Researcher: The target is the chemotaxis protein CheY from Desulfovibrionales: MPMLIVADDSMFQRFQSAKTAKEAGFEVIEAKDGAECLRLLREHHPDVLLLDLNMPDPGGVAVLEALAAEAADVRVCVVTADIQETTKARCLELGARAFLNKPVDHDVLRRMLADLLAECGC

The starting design is an 89-residue minibinder: SREEIEAELARFSLDELYDVFEEFVEVLLAAPGISPRRRRRYEEEYREIRRLYEEVRSKPEDEREELLEEMREKIAVFIATAEEEQRQQ

Computed backbone of the complex, before any changes:
Amino acid sequence: MPMLIVADDSMFQRFQSAKTAKEAGFEVIEAKDGAECLRLLREHHPDVLLLDLNMPDPGGVAVLEALAAEAADVRVCVVTADIQETTKARCLELGARAFLNKPVDHDVLRRMLADLLAECGC
Amino acid sequence: SREEIEAELARFSLDELYDVFEEFVEVLLAAPGISPRRRRRYEEEYREIRRLYEEVRSKPEDEREELLEEMREKIAVFIATAEEEQRQQ
């Protein structure tokens, strides 16, 4: 079963994203902040990471930077309220595979997760 | 964050809004170590919003809009308050 971490400091957003990911066929692990996210990434080596940028330090960009520096094999989808082009460009430069704006359309998220899973050859 | 929650809730139909709220409340009530006082408050809010849901549902569709907006706002406030409490623990 493919594994996904959802990293978001909003309990409601994590709940919503976790529900969608489970419906898409993932085993889901939740991280409430960036530090927990980094620890779980090392422990579990998930196939996909749903990553909020607006988390307490280390925030989502710092997590993405760490993954890029390690050439980690996880597929990262960034989910954020920040609609600035510079933020999106930065995330894509760091290797993010997808970028979704909040509020999340969960039909779009479900389809994106299916596409990411197909790219993994799972 | 309250504005983010309201924006997300605006995407739901009446029944979807209530279903999401009910599922979220169940997550809160199942939290390890929830205090009896906090449990009672969540249960009271749940009952209040359930009454509001039934009231909206009882109206003709063209008479629902103001009450549905009130329901959405109350749910958004509830969620935002619960999140703030969780962050402070």

What does the site offer?

Modeller: Target M11, F12 and F15 form a hydrophobic patch on a helix. Around it lie the target's polar S10, Q13 and Q16, its charged K19 and E30, and a stretch from P103 to R110 that runs from loop into helix. Every structure and outcome here is computed, not measured. Each step swaps binder residues in the best design so far, the incumbent, and is judged against it.

Researcher: Binder R11, in a loop, forms a salt bridge with target D105. Suppose R11->S were introduced. What would happen to binding?

Modeller: Probably little change is to be expected, so the incumbent stays. Serine finds no lasting partner, which suggests the bridge contributes little.

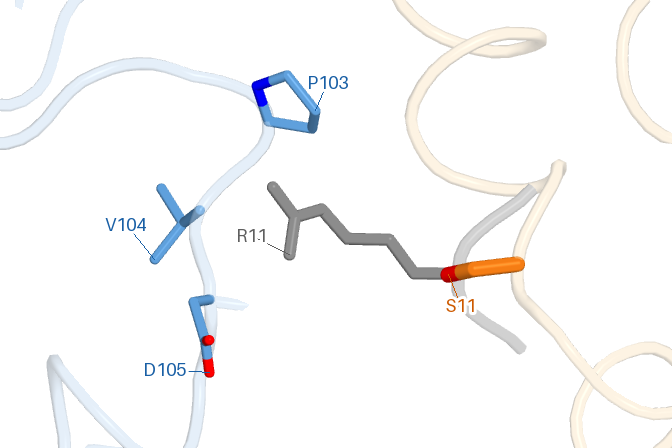
R11->S beside target P103, V104 and D105, with the old side chain gray, the new one orange and target residues blue. Dashes in these pictures mark polar contacts in a single prediction; the text goes by what most predictions agree on, which may be fewer bonds.

Researcher: On helix 1, binder E8 hydrogen-bonds to target Q13, Q16 and H106 and rests against P103. Binder R11 pairs with target D105, and L28 on helix 2 touches target M11. Does combining E8->K, R11->Q and L28->Q weaken binding?

Modeller: Yes, it is predicted to, and the swaps are dropped. The variant cannot be placed reliably. A reversed charge at position 8 or lost hydrophobic contact at 28 might be responsible.

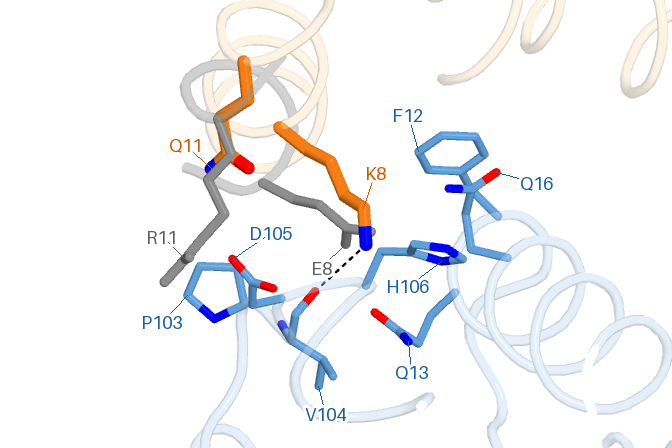
E8->K and R11->Q near target Q13, Q16, P103, D105 and H106.

Researcher: Binder A7 touches target P103, while E83 on helix 4 hydrogen-bonds to target S10 and the backbone of target F12. What is your verdict on A7->I with E83->A: a help, a hindrance or neither?

Modeller: A large hindrance to predicted binding, so neither is kept. There is no trustworthy pose to inspect. Alanine cannot make those hydrogen bonds and isoleucine may crowd the target's proline, but the effects cannot be separated.

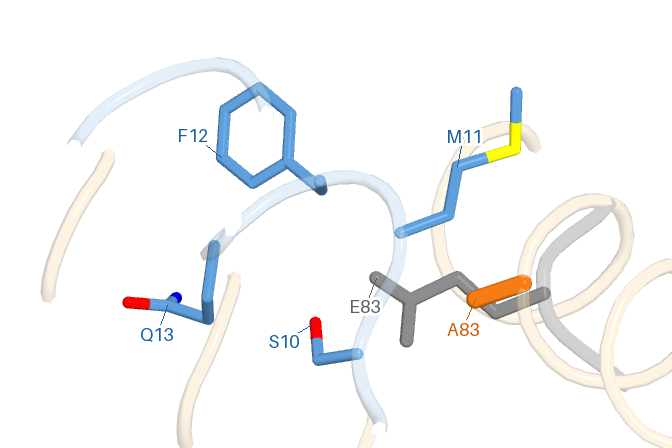
E83->A, laid onto the earlier design's pose, near target S10, M11 and F12.

Researcher: On binder helix 2, V20 touches target F12 and V27 touches target F15. Were the binder to carry V20->L and V27->R, how would it fare?

Modeller: Likely better than the incumbent, which it replaces. Binder L20 reaches both target phenylalanines. Binder R27 keeps the contact with target F15 and adds a salt bridge to target E30, despite lying near the target's positive R14. Longer reach plausibly helps at either position.

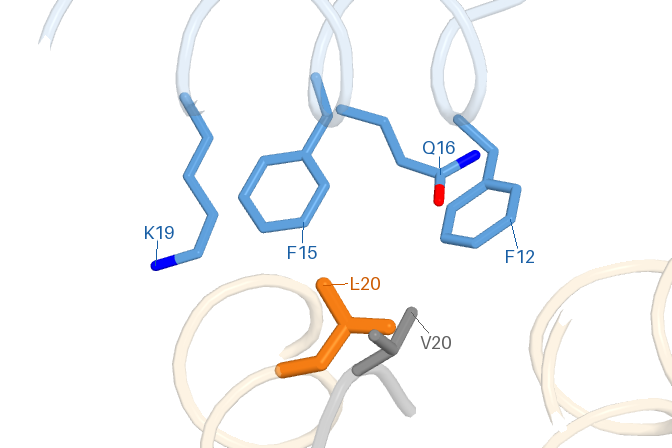
V20->L among target F12, F15, Q16 and K19.

Researcher: Binder E23 on helix 2 lies against target F15 and K19, forming a salt bridge with the lysine. Binder E73 on helix 4 has no steady target contact. Does E23->D with E73->R strengthen, weaken or preserve binding?

Modeller: Preserves it, by this estimate, and the incumbent stands. The shorter aspartate still meets target F15 and pairs with K19, so either acid seems adequate. Binder R73 does not engage the target.

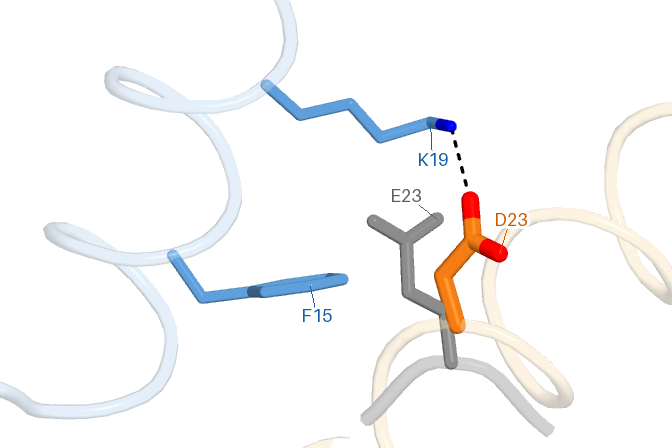
E23->D beside target F15 and K19.

Researcher: Binder E8 now hydrogen-bonds to target Q16 and touches P103, while binder R11 only grazes target V104 and H106. I75 on binder helix 4 has no regular target partner. Suppose E8->S, R11->S and I75->V were introduced. What would happen?

Modeller: Predicted binding would likely improve, and all three carry forward. Binder S8 only brushes the target, S11 hydrogen-bonds to target D105, and V75 stays out of contact. Elsewhere, binder F12 meets target H106, and binder D19 pairs with target K19, though near the target's like-charged E23. Smaller side chains may let their neighbours settle closer, but no single swap can claim the gain.

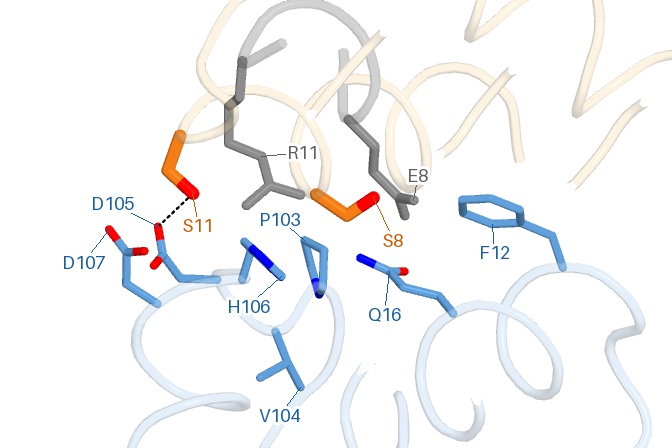
E8->S and R11->S near target Q16, P103, D105 and H106.

Researcher: Binder I79 on helix 4 sits against target F12. Does I79->A weaken binding?

Modeller: No, it greatly strengthens it in the prediction, giving a new incumbent. Alanine still touches target F12, and binder L9 now does too. Binder S8 hydrogen-bonds to target Q16 and binder F12 leans on that glutamine, while binder E83 loses a bond to the backbone of target M11. This lone swap suggests that isoleucine props the surfaces apart, whereas a methyl group leaves room for the target's ring.

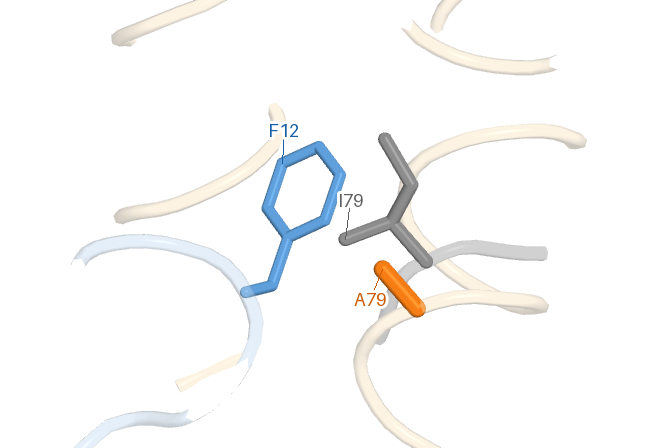
I79->A beside target F12.

Researcher: Binder L20 touches target F12, F15, Q16 and K19. Binder F24, also on helix 2, covers target M11, F12 and F15, and binder R27 meets target F15 and E30. Are L20->F, F24->K and R27->Q together a help, a hindrance or neither?

Modeller: A severe hindrance, as modelled, and all are discarded. No dependable pose emerges. Placing lysine against a hydrophobic patch is probably costly, though extra bulk at 20 and the missing salt bridge at 27 could also matter.

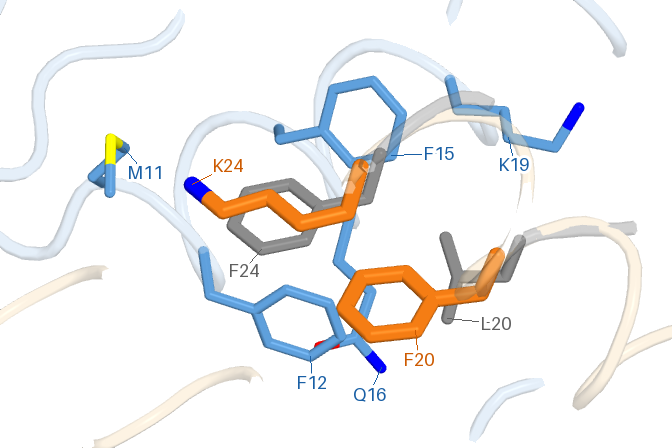
L20->F and F24->K, laid onto the earlier design's pose, near target M11, F12 and F15.

Researcher: Binder L9 on helix 1 touches target F12, and binder E83 touches and hydrogen-bonds to target S10. Were the binder to carry L9->Q and E83->S, how would it fare?

Modeller: Likely far worse than the incumbent, which remains. Binder Q9 loses steady contact. Binder S83 touches target S10 and M11, but bonds to the backbone of target F12 instead. The binder's hydrogen bond from S8 to target Q16 disappears, as do its salt bridges from E16 to target R110 and from D19 to target K19. New contacts, binder R27 with target M11 and binder R87 with target D9, apparently cannot compensate. Either swap may be shifting the whole interface.

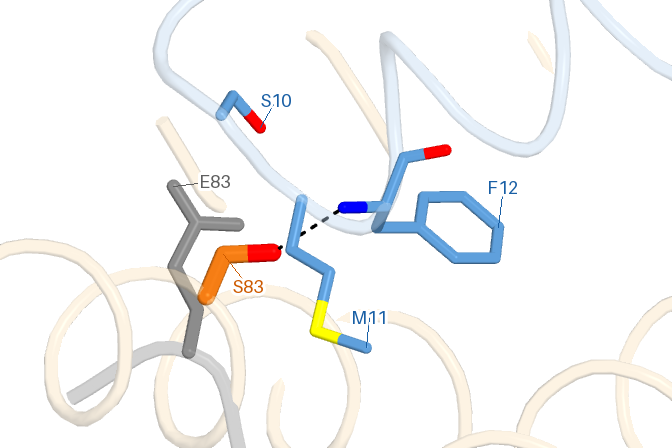
E83->S beside target S10, M11 and F12.

Researcher: Binder E23 touches target F15 and pairs with K19, and binder F24 spans the hydrophobic patch. What is your best estimate for E23->A with F24->A: is binding strengthened, weakened or preserved?

Modeller: Sharply weakened, by this estimate, so both are dropped. The binding geometry is too uncertain to read. Alanines would presumably leave the patch poorly covered and remove a charge pair, with each swap's share unknown.

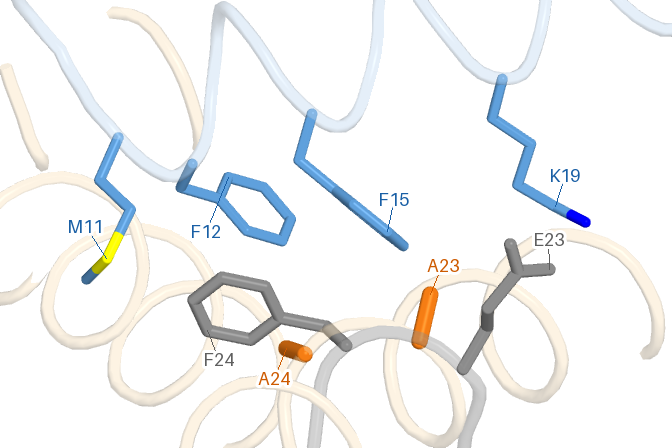
F24->A and E23->A, laid onto the earlier design's pose, near target M11, F12, F15 and K19.

Researcher: The binder's own F12, in the loop, rests against target Q16 and H106, and its E23 still meets target F15 and K19. Suppose F12->Y and E23->D were introduced. What would happen to binding?

Modeller: It is expected to improve, and this becomes the incumbent. Binder Y12 stays against target H106 and hydrogen-bonds to Q16. Binder D23 keeps the glutamate's contacts, while L20 loses touch with target K19. A hydroxyl added to a retained ring is a plausible explanation, since E23->D seems neutral in its earlier pairing, but the tyrosine is not tested alone.

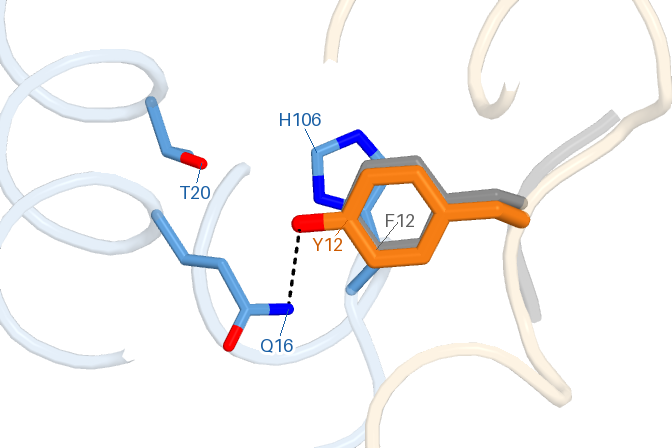
F12->Y near target Q16, T20 and H106.

Researcher: Binder E4 on helix 1 grazes target Q13. Binder A10 on that helix and E55 on helix 3 have no lasting target contacts. Does combining E4->A, A10->Q and E55->R weaken binding?

Modeller: No, predicted binding looks unaffected, and the incumbent holds. Binder A4 still grazes target Q13, the other two remain unengaged, and binder L20 regains target K19. The swapped positions seem too peripheral to matter much.

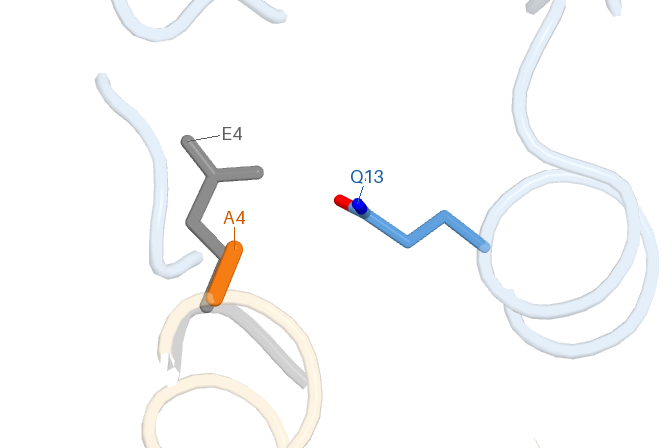
E4->A beside target Q13.

Researcher: Binder L9, L20 and A79 all touch target F12, with L20 also reaching target F15 and Q16. Your verdict on L9->S, L20->I and A79->I: help, hindrance or neither?

Modeller: A major predicted hindrance, and none is kept. Without a credible pose, the new contacts are unknown. Restoring isoleucine at 79 reverses an earlier gain, while a polar residue at 9 and different branching at 20 may further spoil the fit around target F12.

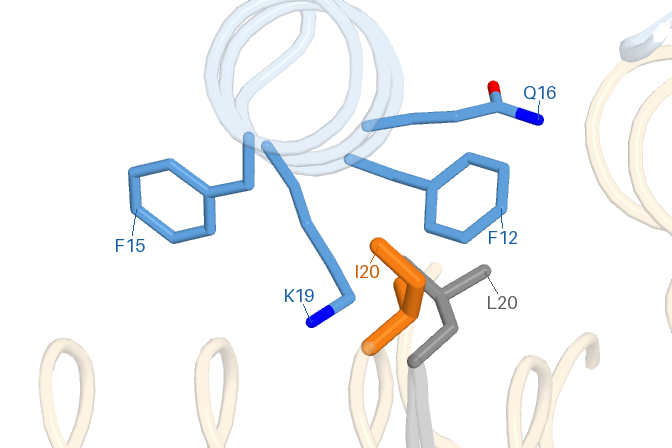
L20->I among target F12, F15, Q16 and K19.

Researcher: Binder Y12 bonds to target Q16 and touches H106. Binder D19 on helix 2 pairs with target K19 near target E23, and binder A82 on helix 4 skims target M11. How would a design carrying Y12->H, D19->G and A82->R fare?

Modeller: Likely worse than the incumbent, so it is set aside. Binder H12 keeps target H106 but loses the bond to Q16. Binder G19 hardly reaches target K19, and binder R82 only skims target M11. Binder E83 gains a bond to the backbone of target F12. The lost polar contacts, or glycine loosening the helix, could explain the decline.

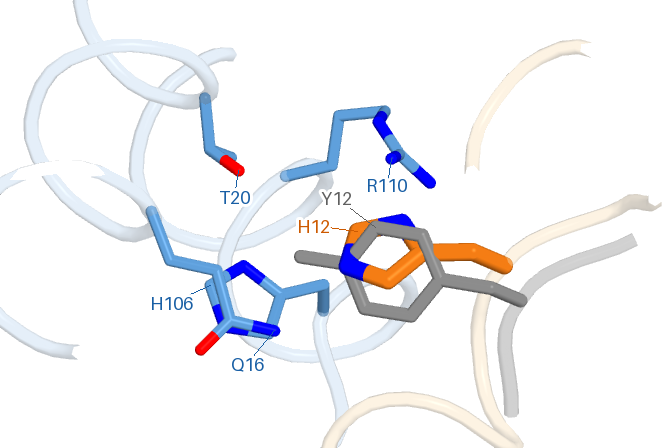
Y12->H near target Q16, T20, H106 and R110.

Researcher: Binder E4 has only its faint contact with target Q13. Does E4->A alone strengthen, weaken or preserve binding?

Modeller: Preserves it, by this estimate, leaving the incumbent in place. The alanine brushes target P103, and binder E83 slips off target M11. The glutamate at position 4 appears dispensable.

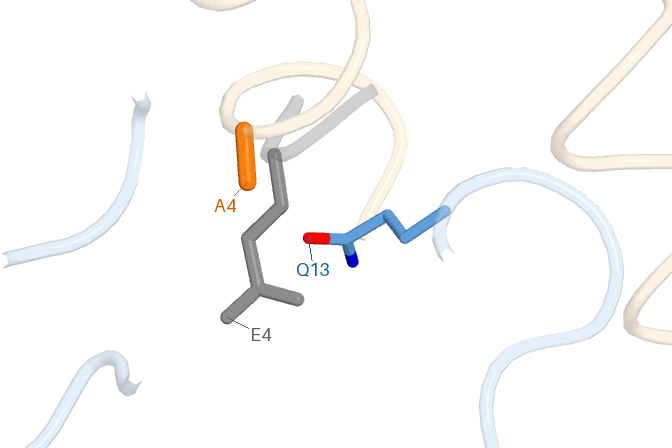
E4->A with target Q13.

Researcher: Binder F24 lies across target M11, F12 and F15. Suppose F24->M were introduced. What would happen to binding?

Modeller: The prediction is that it would probably weaken, so phenylalanine stays. Methionine holds target M11 and F15 but misses F12, and binder D19 loses its bridge to target K19. Binder S11 trades packing for a hydrogen bond at target D105, binder Y12 bonds to target H106, and binder L20 touches target K19, evidently without making up the loss. Hydrophobicity alone seems insufficient here: a broad, rigid ring probably spans the patch better than a flexible chain.

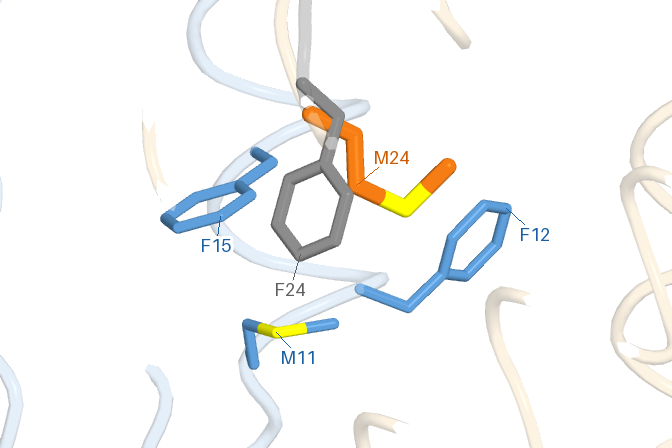
F24->M against target M11, F12 and F15.

Researcher: Binder E4 lightly meets target Q13, and S58 on binder helix 3 has no steady target partner. Does E4->A with S58->G weaken binding?

Modeller: No, modelled binding looks about the same, and neither is adopted. Binder A4 brushes target P103 and G58 stays unengaged. Binder Y12 gains a bond to target H106 and L20 reaches target K19, while binder S11 and E83 lose packing against target D105 and M11, respectively. These small shifts may cancel out.

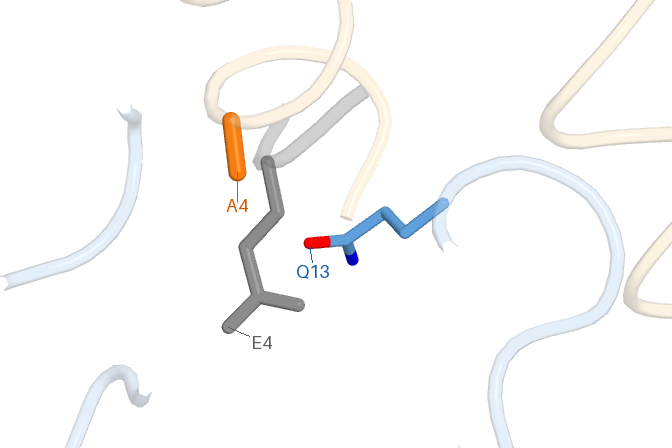
E4->A near target Q13.

Researcher: Which design comes out best overall?

Modeller: The incumbent from the step pairing F12->Y with E23->D, which is predicted to bind far better than the start. It also carries E8->S, R11->S, V20->L, V27->R, I75->V and I79->A.

Its sequence is: SREEIEASLASYSLDELYDLFEDFVERLLAAPGISPRRRRRYEEEYREIRRLYEEVRSKPEDEREELLEEMREKVAVFAATAEEEQRQQ

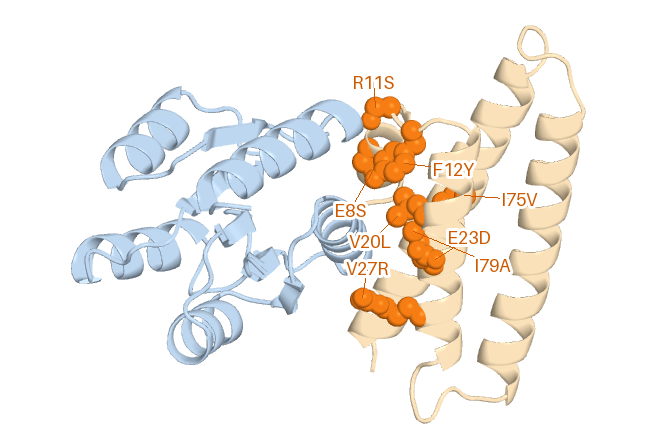
The whole final complex, with the target pale blue, the binder pale orange and side chains that differ from the start as orange spheres.

Researcher: What does this target want from a binder?

Modeller: The predictions favor a closely fitted hydrophobic surface over target M11, F12 and F15. Binder I5, L9, L20, F24 and A79 all meet target F12. Size matters in both directions: single swaps favor phenylalanine over methionine at 24, and little alanine over isoleucine at 79.

Around that core they favor polar partners, though the evidence comes from combined swaps. On the binder, that means small serines at 8 and 11, tyrosine at 12 for target Q16 and H106, acids at 19 and 23 for target K19, arginine at 27 for target F15 and E30, and glutamate at 83 for target S10.

They disfavor bulk at binder position 79 and loss of the ring at 24. Combinations that make position 9 polar or remove the glutamate at 83 also fare much worse, while the swaps tried at 4, 10, 55, 58 and 73 make little predicted difference.